A nanobody against an Amborella lipid transfer-type protein

We began with a nanobody that sat against a patch of helices and loops on its target, mostly through its CDR3 loop. The target was a bifunctional inhibitor/plant lipid transfer protein/seed storage helical domain-containing protein from Amborella trichopoda. All the structures and binding outcomes you will hear about were computed, and none was measured.

The target sequence: MAKNVVLFFTLIVLGSSIAQQTPQCQEMQREEMVRDLTPCLSYLTADVNSPDTLCCSGVQNVNAGANSRDMRQSICVCLKEVANGILNLKDDRAAALPGLCGVKLNIPISKSTDCTK

The starting nanobody: QVQLVESGGSLVQPGGSLRLSCAASGRPISQLTVGWFRQAPGKEREFVAAISSDGGSTNYADSAKGRFTLSRDNTKNTVYLQMNSLKPDDTAVYYCAANGLERPRRSPPDYQYWGQGTQVTVSS

Modelled complex:
Amino acid sequence: MAKNVVLFFTLIVLGSSIAQQTPQCQEMQREEMVRDLTPCLSYLTADVNSPDTLCCSGVQNVNAGANSRDMRQSICVCLKEVANGILNLKDDRAAALPGLCGVKLNIPISKSTDCTK
Amino acid sequence: QVQLVESGGSLVQPGGSLRLSCAASGRPISQLTVGWFRQAPGKEREFVAAISSDGGSTNYADSAKGRFTLSRDNTKNTVYLQMNSLKPDDTAVYYCAANGLERPRRSPPDYQYWGQGTQVTVSS
């Protein structure tokens, strides 16, 4: 690309960058989160009454990535996408899960979360 | 509690066909994604095929494409694996697995419920 074309695109991008960016869930991040939370599915769908050690380790792994506002927003989007991919998810169990695992995850596990806050 | 029972494994000649069944109990298969895995002696358990809870999405290993077909019968709470053009390399214990995710998964750790396995032997 010629230098003049790059300068033109730069001005357009700068004008667009004033707008807030929408948080996104990257495919690799989503796949890792699915793997981390798979041991929780039995609890989340009411097949068992409490999360087991593998489930809680997975919740801890999700929380370990939540160390900035940008990461918390992307994790929120990912949690929303993963939750929407769980058949027969029990919302009350999803809300209770971090607490049952002793994890302070300030991001809800929910199909309907507003991830812009 | 979800339980899975495989059946239909047997001895068959090369080029033959078998239909494996995975019967589920404890939850309707309309709420489960079901996968088939196999393990030959001395090898790791490997993905064969998976079908989504609504049957609308299927995923096949390259070794299974064109030869194996998944189907489900919700009234019998059963998933079937139709295996055609069988080869000696298809000899293995076949395992049915299930999870509560909508989309088919290829990795064994993605599945929470496992059957005991059914032996398929392809030999003359």

Numbering runs sequentially along each chain, with no antibody scheme. In CDR3, G100 and E102 made backbone hydrogen bonds with the target's L87 and G85, while L101 and Q112 leaned on its L41. The binder's R105 and D110 formed salt bridges with the target's E31 and R35, and Y113 hydrogen-bonded to its D47. From CDR1, R27 reached the target's T45 and Q31 its N88. Each mutant carried one binder edit and was compared with the best design so far, which I'll call the parent.

We started with Y to L at position 111, in CDR3. On this prediction, the edit would make binding much weaker. The tyrosine had only grazed the target's T38, yet the mutant could not be placed reliably. So light a contact doesn't explain that; perhaps the ring supported the loop's shape.

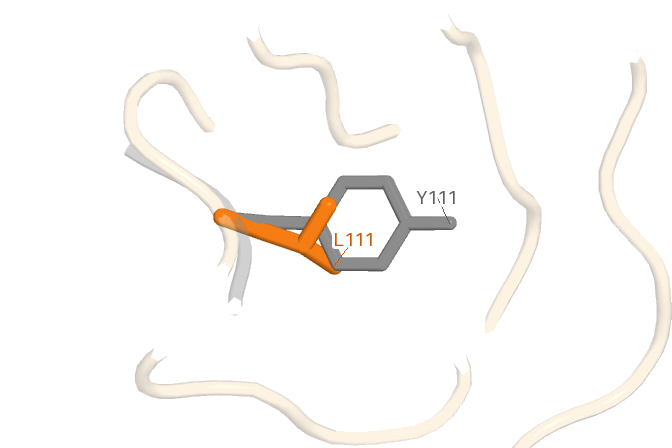
Y to L at position 111, overlaid on the parent's pose, with the old side chain gray, the new one orange, and no target residue (blue in these close-ups) near enough to draw. These views use one predicted model apiece and draw its polar contacts as dashes; the text follows the consensus of the predictions, so the two can differ.

Next came L to W at position 101. It seemed from the model that this mutant bound far more strongly than the parent. Leucine had rested against the target's L41 alone, whereas tryptophan spread across V34, L37, T38, L41, V82 and I86 and hydrogen-bonded to T38. The broad ring probably filled a largely hydrophobic hollow that leucine had left open. This became the parent.

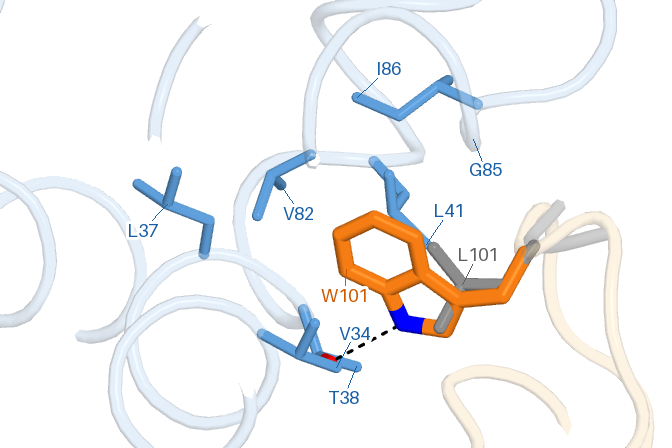
L to W at position 101, with the target's V34, L37, T38, L41, V82, G85 and I86.

Here's my read on the prediction for R to I at position 105: probably a loss in affinity. Arginine's salt bridge to the target's E31 disappeared, and the uncharged isoleucine found no lasting contact. The binder's R103 also came near the target's R30, a potentially repulsive pairing.

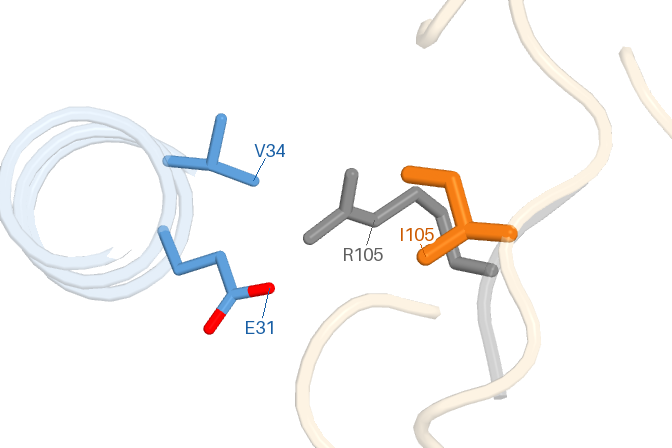
R to I at position 105, with the target's E31 and V34.

With L to F at position 32, in CDR1, predicted binding stayed about level. Both side chains merely brushed the target's L87. The binder's R27 traded its hydrogen bond to the target's T45 for a salt bridge with D47, to no clear advantage. We kept leucine.

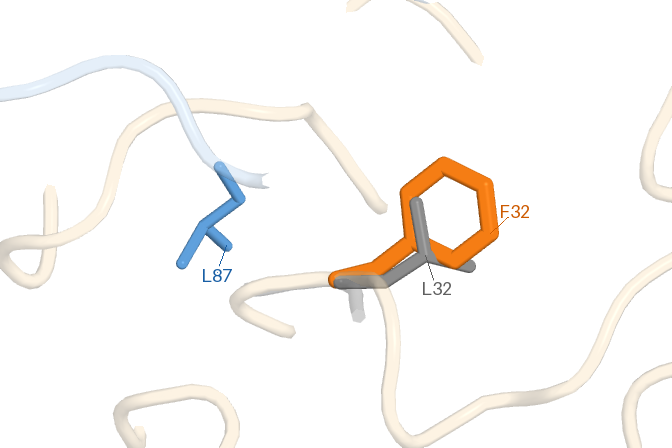
L to F at position 32, with the target's L87.

Changing E to Q at position 102 seemed to leave predicted affinity intact. Glutamine kept the backbone hydrogen bond to the target's G85 and lay against G85 and L87 just as glutamate had. Those contacts apparently needed no charge, and the parent stayed as it was.

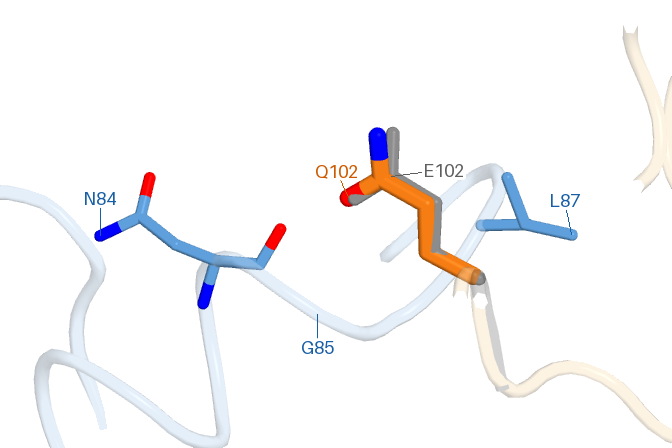
E to Q at position 102, with the target's N84, G85 and L87.

Then we had Y to L at position 113, which on this prediction would weaken binding. Tyrosine had lain against the target's D47 and hydrogen-bonded to both S42 and D47. Leucine, shorter and without a hydroxyl, held on to nothing. The binder's R27 gained a salt bridge to D47, but its R103 approached the target's like-charged R30.

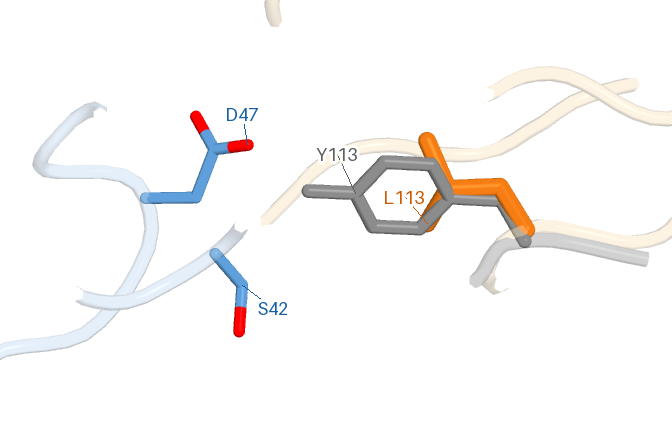
Y to L at position 113, with the target's S42 and D47.

It seemed that the mutant with Q to D at position 31 bound about as strongly as the parent in the model. Aspartate no longer nestled against the target's N88 but preserved the hydrogen bond to it, which may have been all this CDR1 position needed. Glutamine stayed.

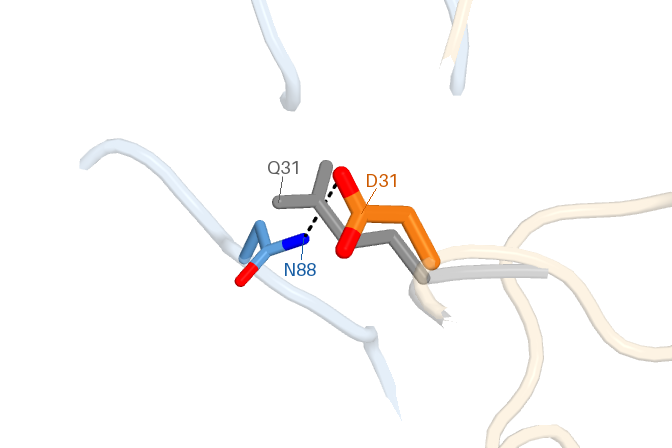
Q to D at position 31, with the target's N88.

For Q to A at position 112, my read of the model was a probable drop in affinity. Glutamine had covered the target's L41 and hydrogen-bonded to S42, while alanine only skimmed T38. The neighbouring binder residue Y113 also lost its hydrogen bond to S42, though it settled against that residue. A methyl group was presumably too short and too nonpolar for this spot.

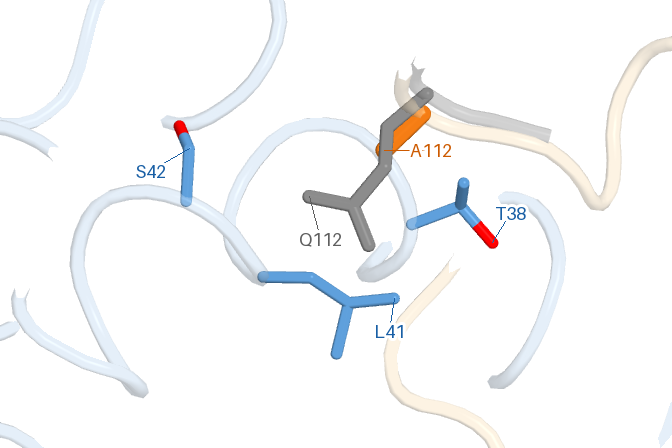
Q to A at position 112, with the target's T38, L41 and S42.

What happened with G to I at position 100 was that predicted binding fell sharply. Glycine had made a backbone hydrogen bond with the target's L87, and the mutant had no trustworthy pose. Isoleucine branches right beside the backbone, so it may have crowded that pairing.

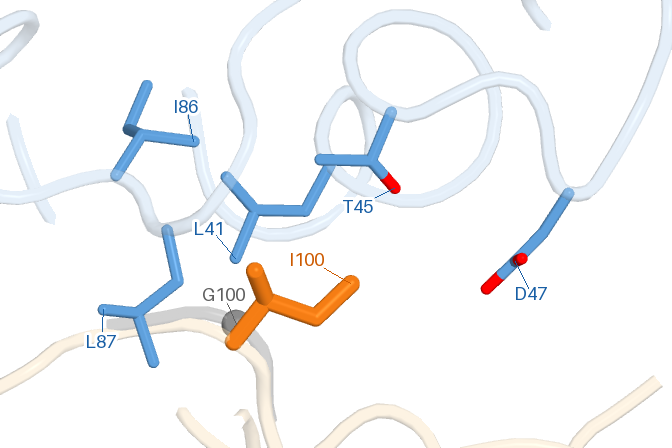
G to I at position 100, with the target's L41, T45, D47, I86 and L87.

Changing L to Y at position 32 seemed to enhance predicted affinity. Tyrosine still only brushed the target's L87, but now also just reached D47. The binder's R27 gave up the target's T45 to lie against D47 and form a salt bridge. Phenylalanine had produced that bridge too without a gain, so I suspect the hydroxyl helped, though such faint contacts don't settle it. This became the parent.

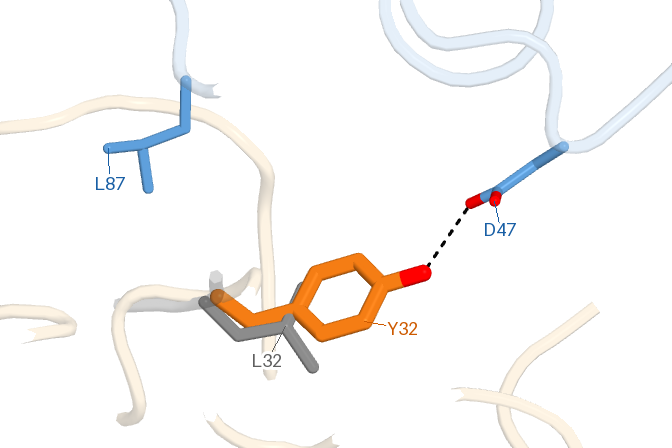
L to Y at position 32, with the target's D47 and L87.

On the prediction for Y to W at position 113, binding would be weaker. The hydrogen bond to the target's D47 was lost, and tryptophan hardly met S42 or D47, although the binder's W101 picked up contact with the target's G85. Together with the leucine result, this suggested that tyrosine's well-placed hydroxyl mattered more than bulk.

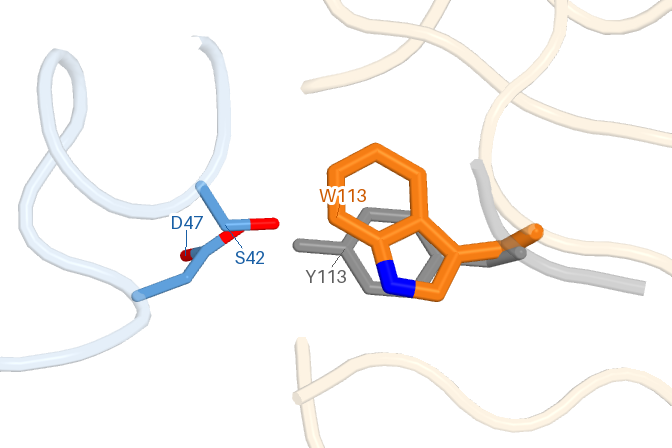
Y to W at position 113, with the target's S42 and D47.

With W to Q at position 101, the mutant seemed to bind far less strongly than the parent in the model. Tryptophan had covered the target's V34, T38, L41, V82 and I86, and without it no dependable pose emerged. Glutamine can donate a hydrogen bond, as tryptophan did to T38, but probably could not replace that broad nonpolar face.

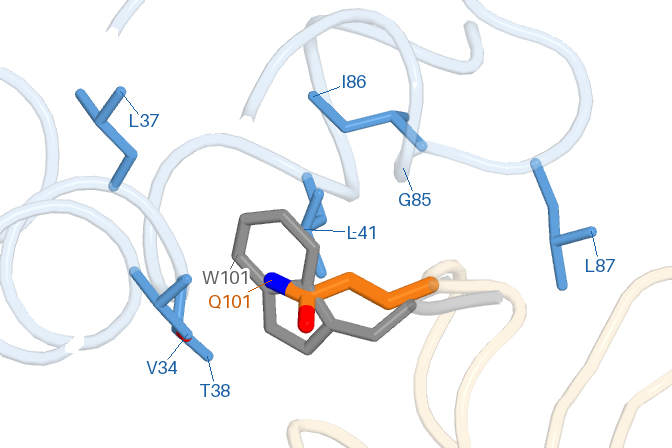
W to Q at position 101, overlaid on the parent's pose, with the target's V34, L37, T38, L41, G85, I86 and L87.

Here's my read on the computed result for R to K at position 105: probably a large loss in affinity. Despite keeping the positive charge, lysine made no salt bridge to the target's E31 and only grazed V34. Arginine's longer reach and forked tip may have been essential, though the contacts don't explain why the drop was steeper than with isoleucine.

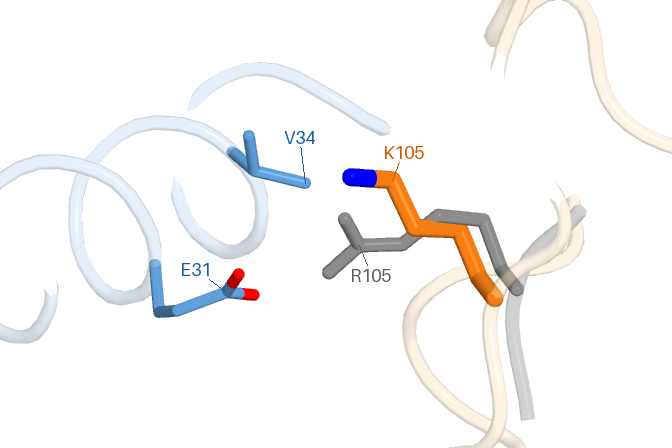
R to K at position 105, with the target's E31 and V34.

With G to Q at position 100, predicted binding went up. The backbone bond to the target's L87 survived, and the new side chain lay against T45 and hydrogen-bonded to it. Elsewhere, the binder's R105 gained contact with the target's V34, while its S53 left L87. Unlike isoleucine, glutamine is slender near the backbone and polar at the tip, which plausibly let it fit. This became the parent.

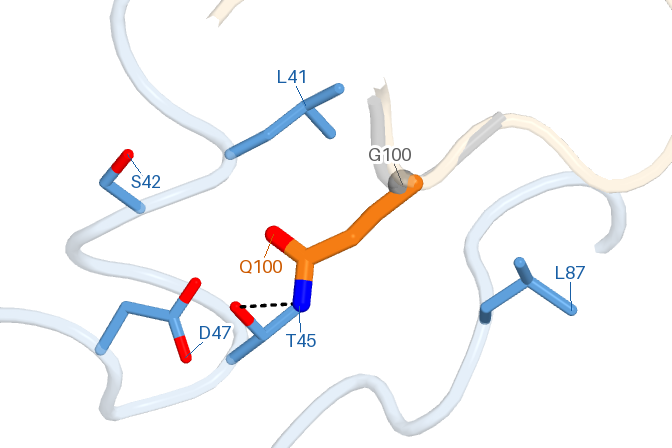
G to Q at position 100, with the target's L41, S42, T45, D47 and L87.

Changing D to G at position 110 seemed to diminish predicted affinity. Aspartate had formed a salt bridge with the target's R35 while sitting near the like-charged E31, and glycine was left just brushing T38. The attraction apparently had outweighed the repulsion, though glycine may also have loosened the loop.

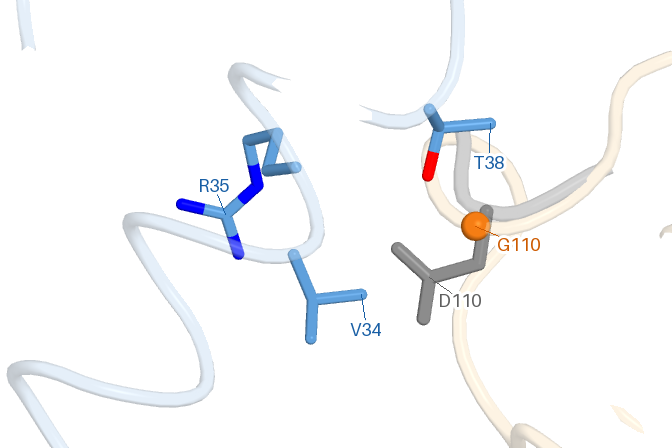
D to G at position 110, with the target's V34, R35 and T38.

On this prediction, W to S at position 101 would make binding much weaker. The model found no convincing way to seat the mutant. Small, polar serine presumably left bare the target surface from V34 across to I86 that tryptophan had covered.

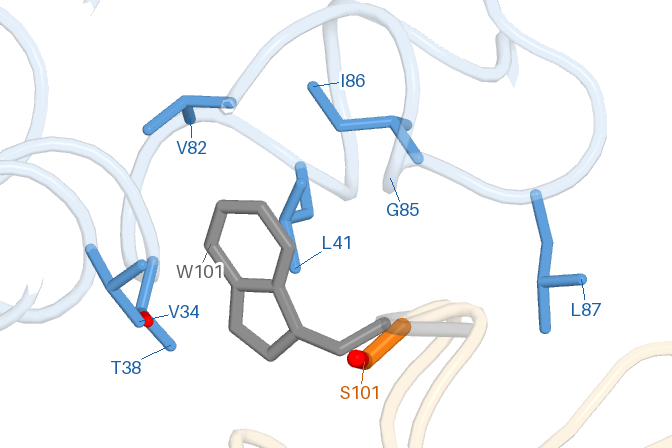
W to S at position 101, overlaid on the parent's pose, with the target's V34, T38, L41, V82, G85, I86 and L87.

Going back from W to L at position 101 gave a mutant that seemed, in the model, to bind far less strongly than the parent. Contact shrank to the target's L41, and the hydrogen bond to T38 vanished. The binder's D110 no longer sat near the target's E31, but that was no rescue. Being hydrophobic was evidently not enough without tryptophan's size and perhaps its hydrogen bond.

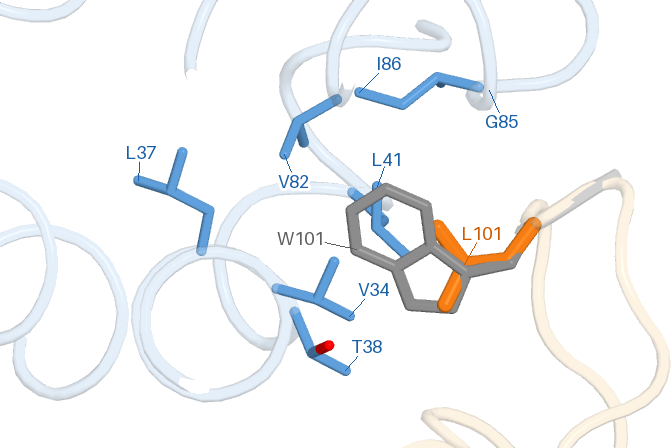
W to L at position 101, with the target's V34, L37, T38, L41, V82, G85 and I86.

The best design therefore carried L to W at position 101, L to Y at position 32 and G to Q at position 100. It was predicted to bind far better than the start, with a confidently modelled interface in which the binder's Y32 now hydrogen-bonded to the target's D47.

The final sequence: QVQLVESGGSLVQPGGSLRLSCAASGRPISQYTVGWFRQAPGKEREFVAAISSDGGSTNYADSAKGRFTLSRDNTKNTVYLQMNSLKPDDTAVYYCAANQWERPRRSPPDYQYWGQGTQVTVSS

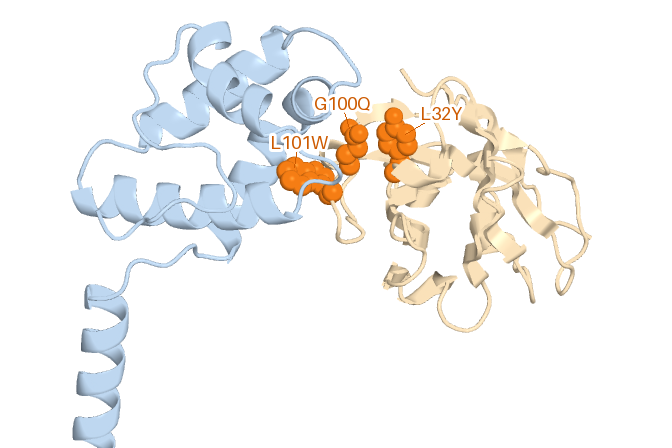
The final complex, target pale blue and binder pale orange, with side chains that differ from the start shown as orange spheres.

So what did this target want? Above all, the predictions favored tryptophan at binder position 101, over the hydrophobic patch formed by the target's V34, L41, V82 and I86, with a hydrogen bond to T38. Around it, they favored backbone pairing with the target's G85 and L87, and polar side chains with enough reach: glutamine at 100 for the target's T45, glutamine at 112 for L41 and S42, and tyrosines at 32 and 113 for D47. They also favored arginine at 105 and aspartate at 110, opposite the target's E31 and R35. Binder positions 31 and 102 tolerated the similar polar residues tried. The predictions argued against smaller residues at 101, isoleucine at 100, lysine or isoleucine at 105, trimming 110 or 112, and replacing the tyrosine at 113 or even the lightly touching one at 111.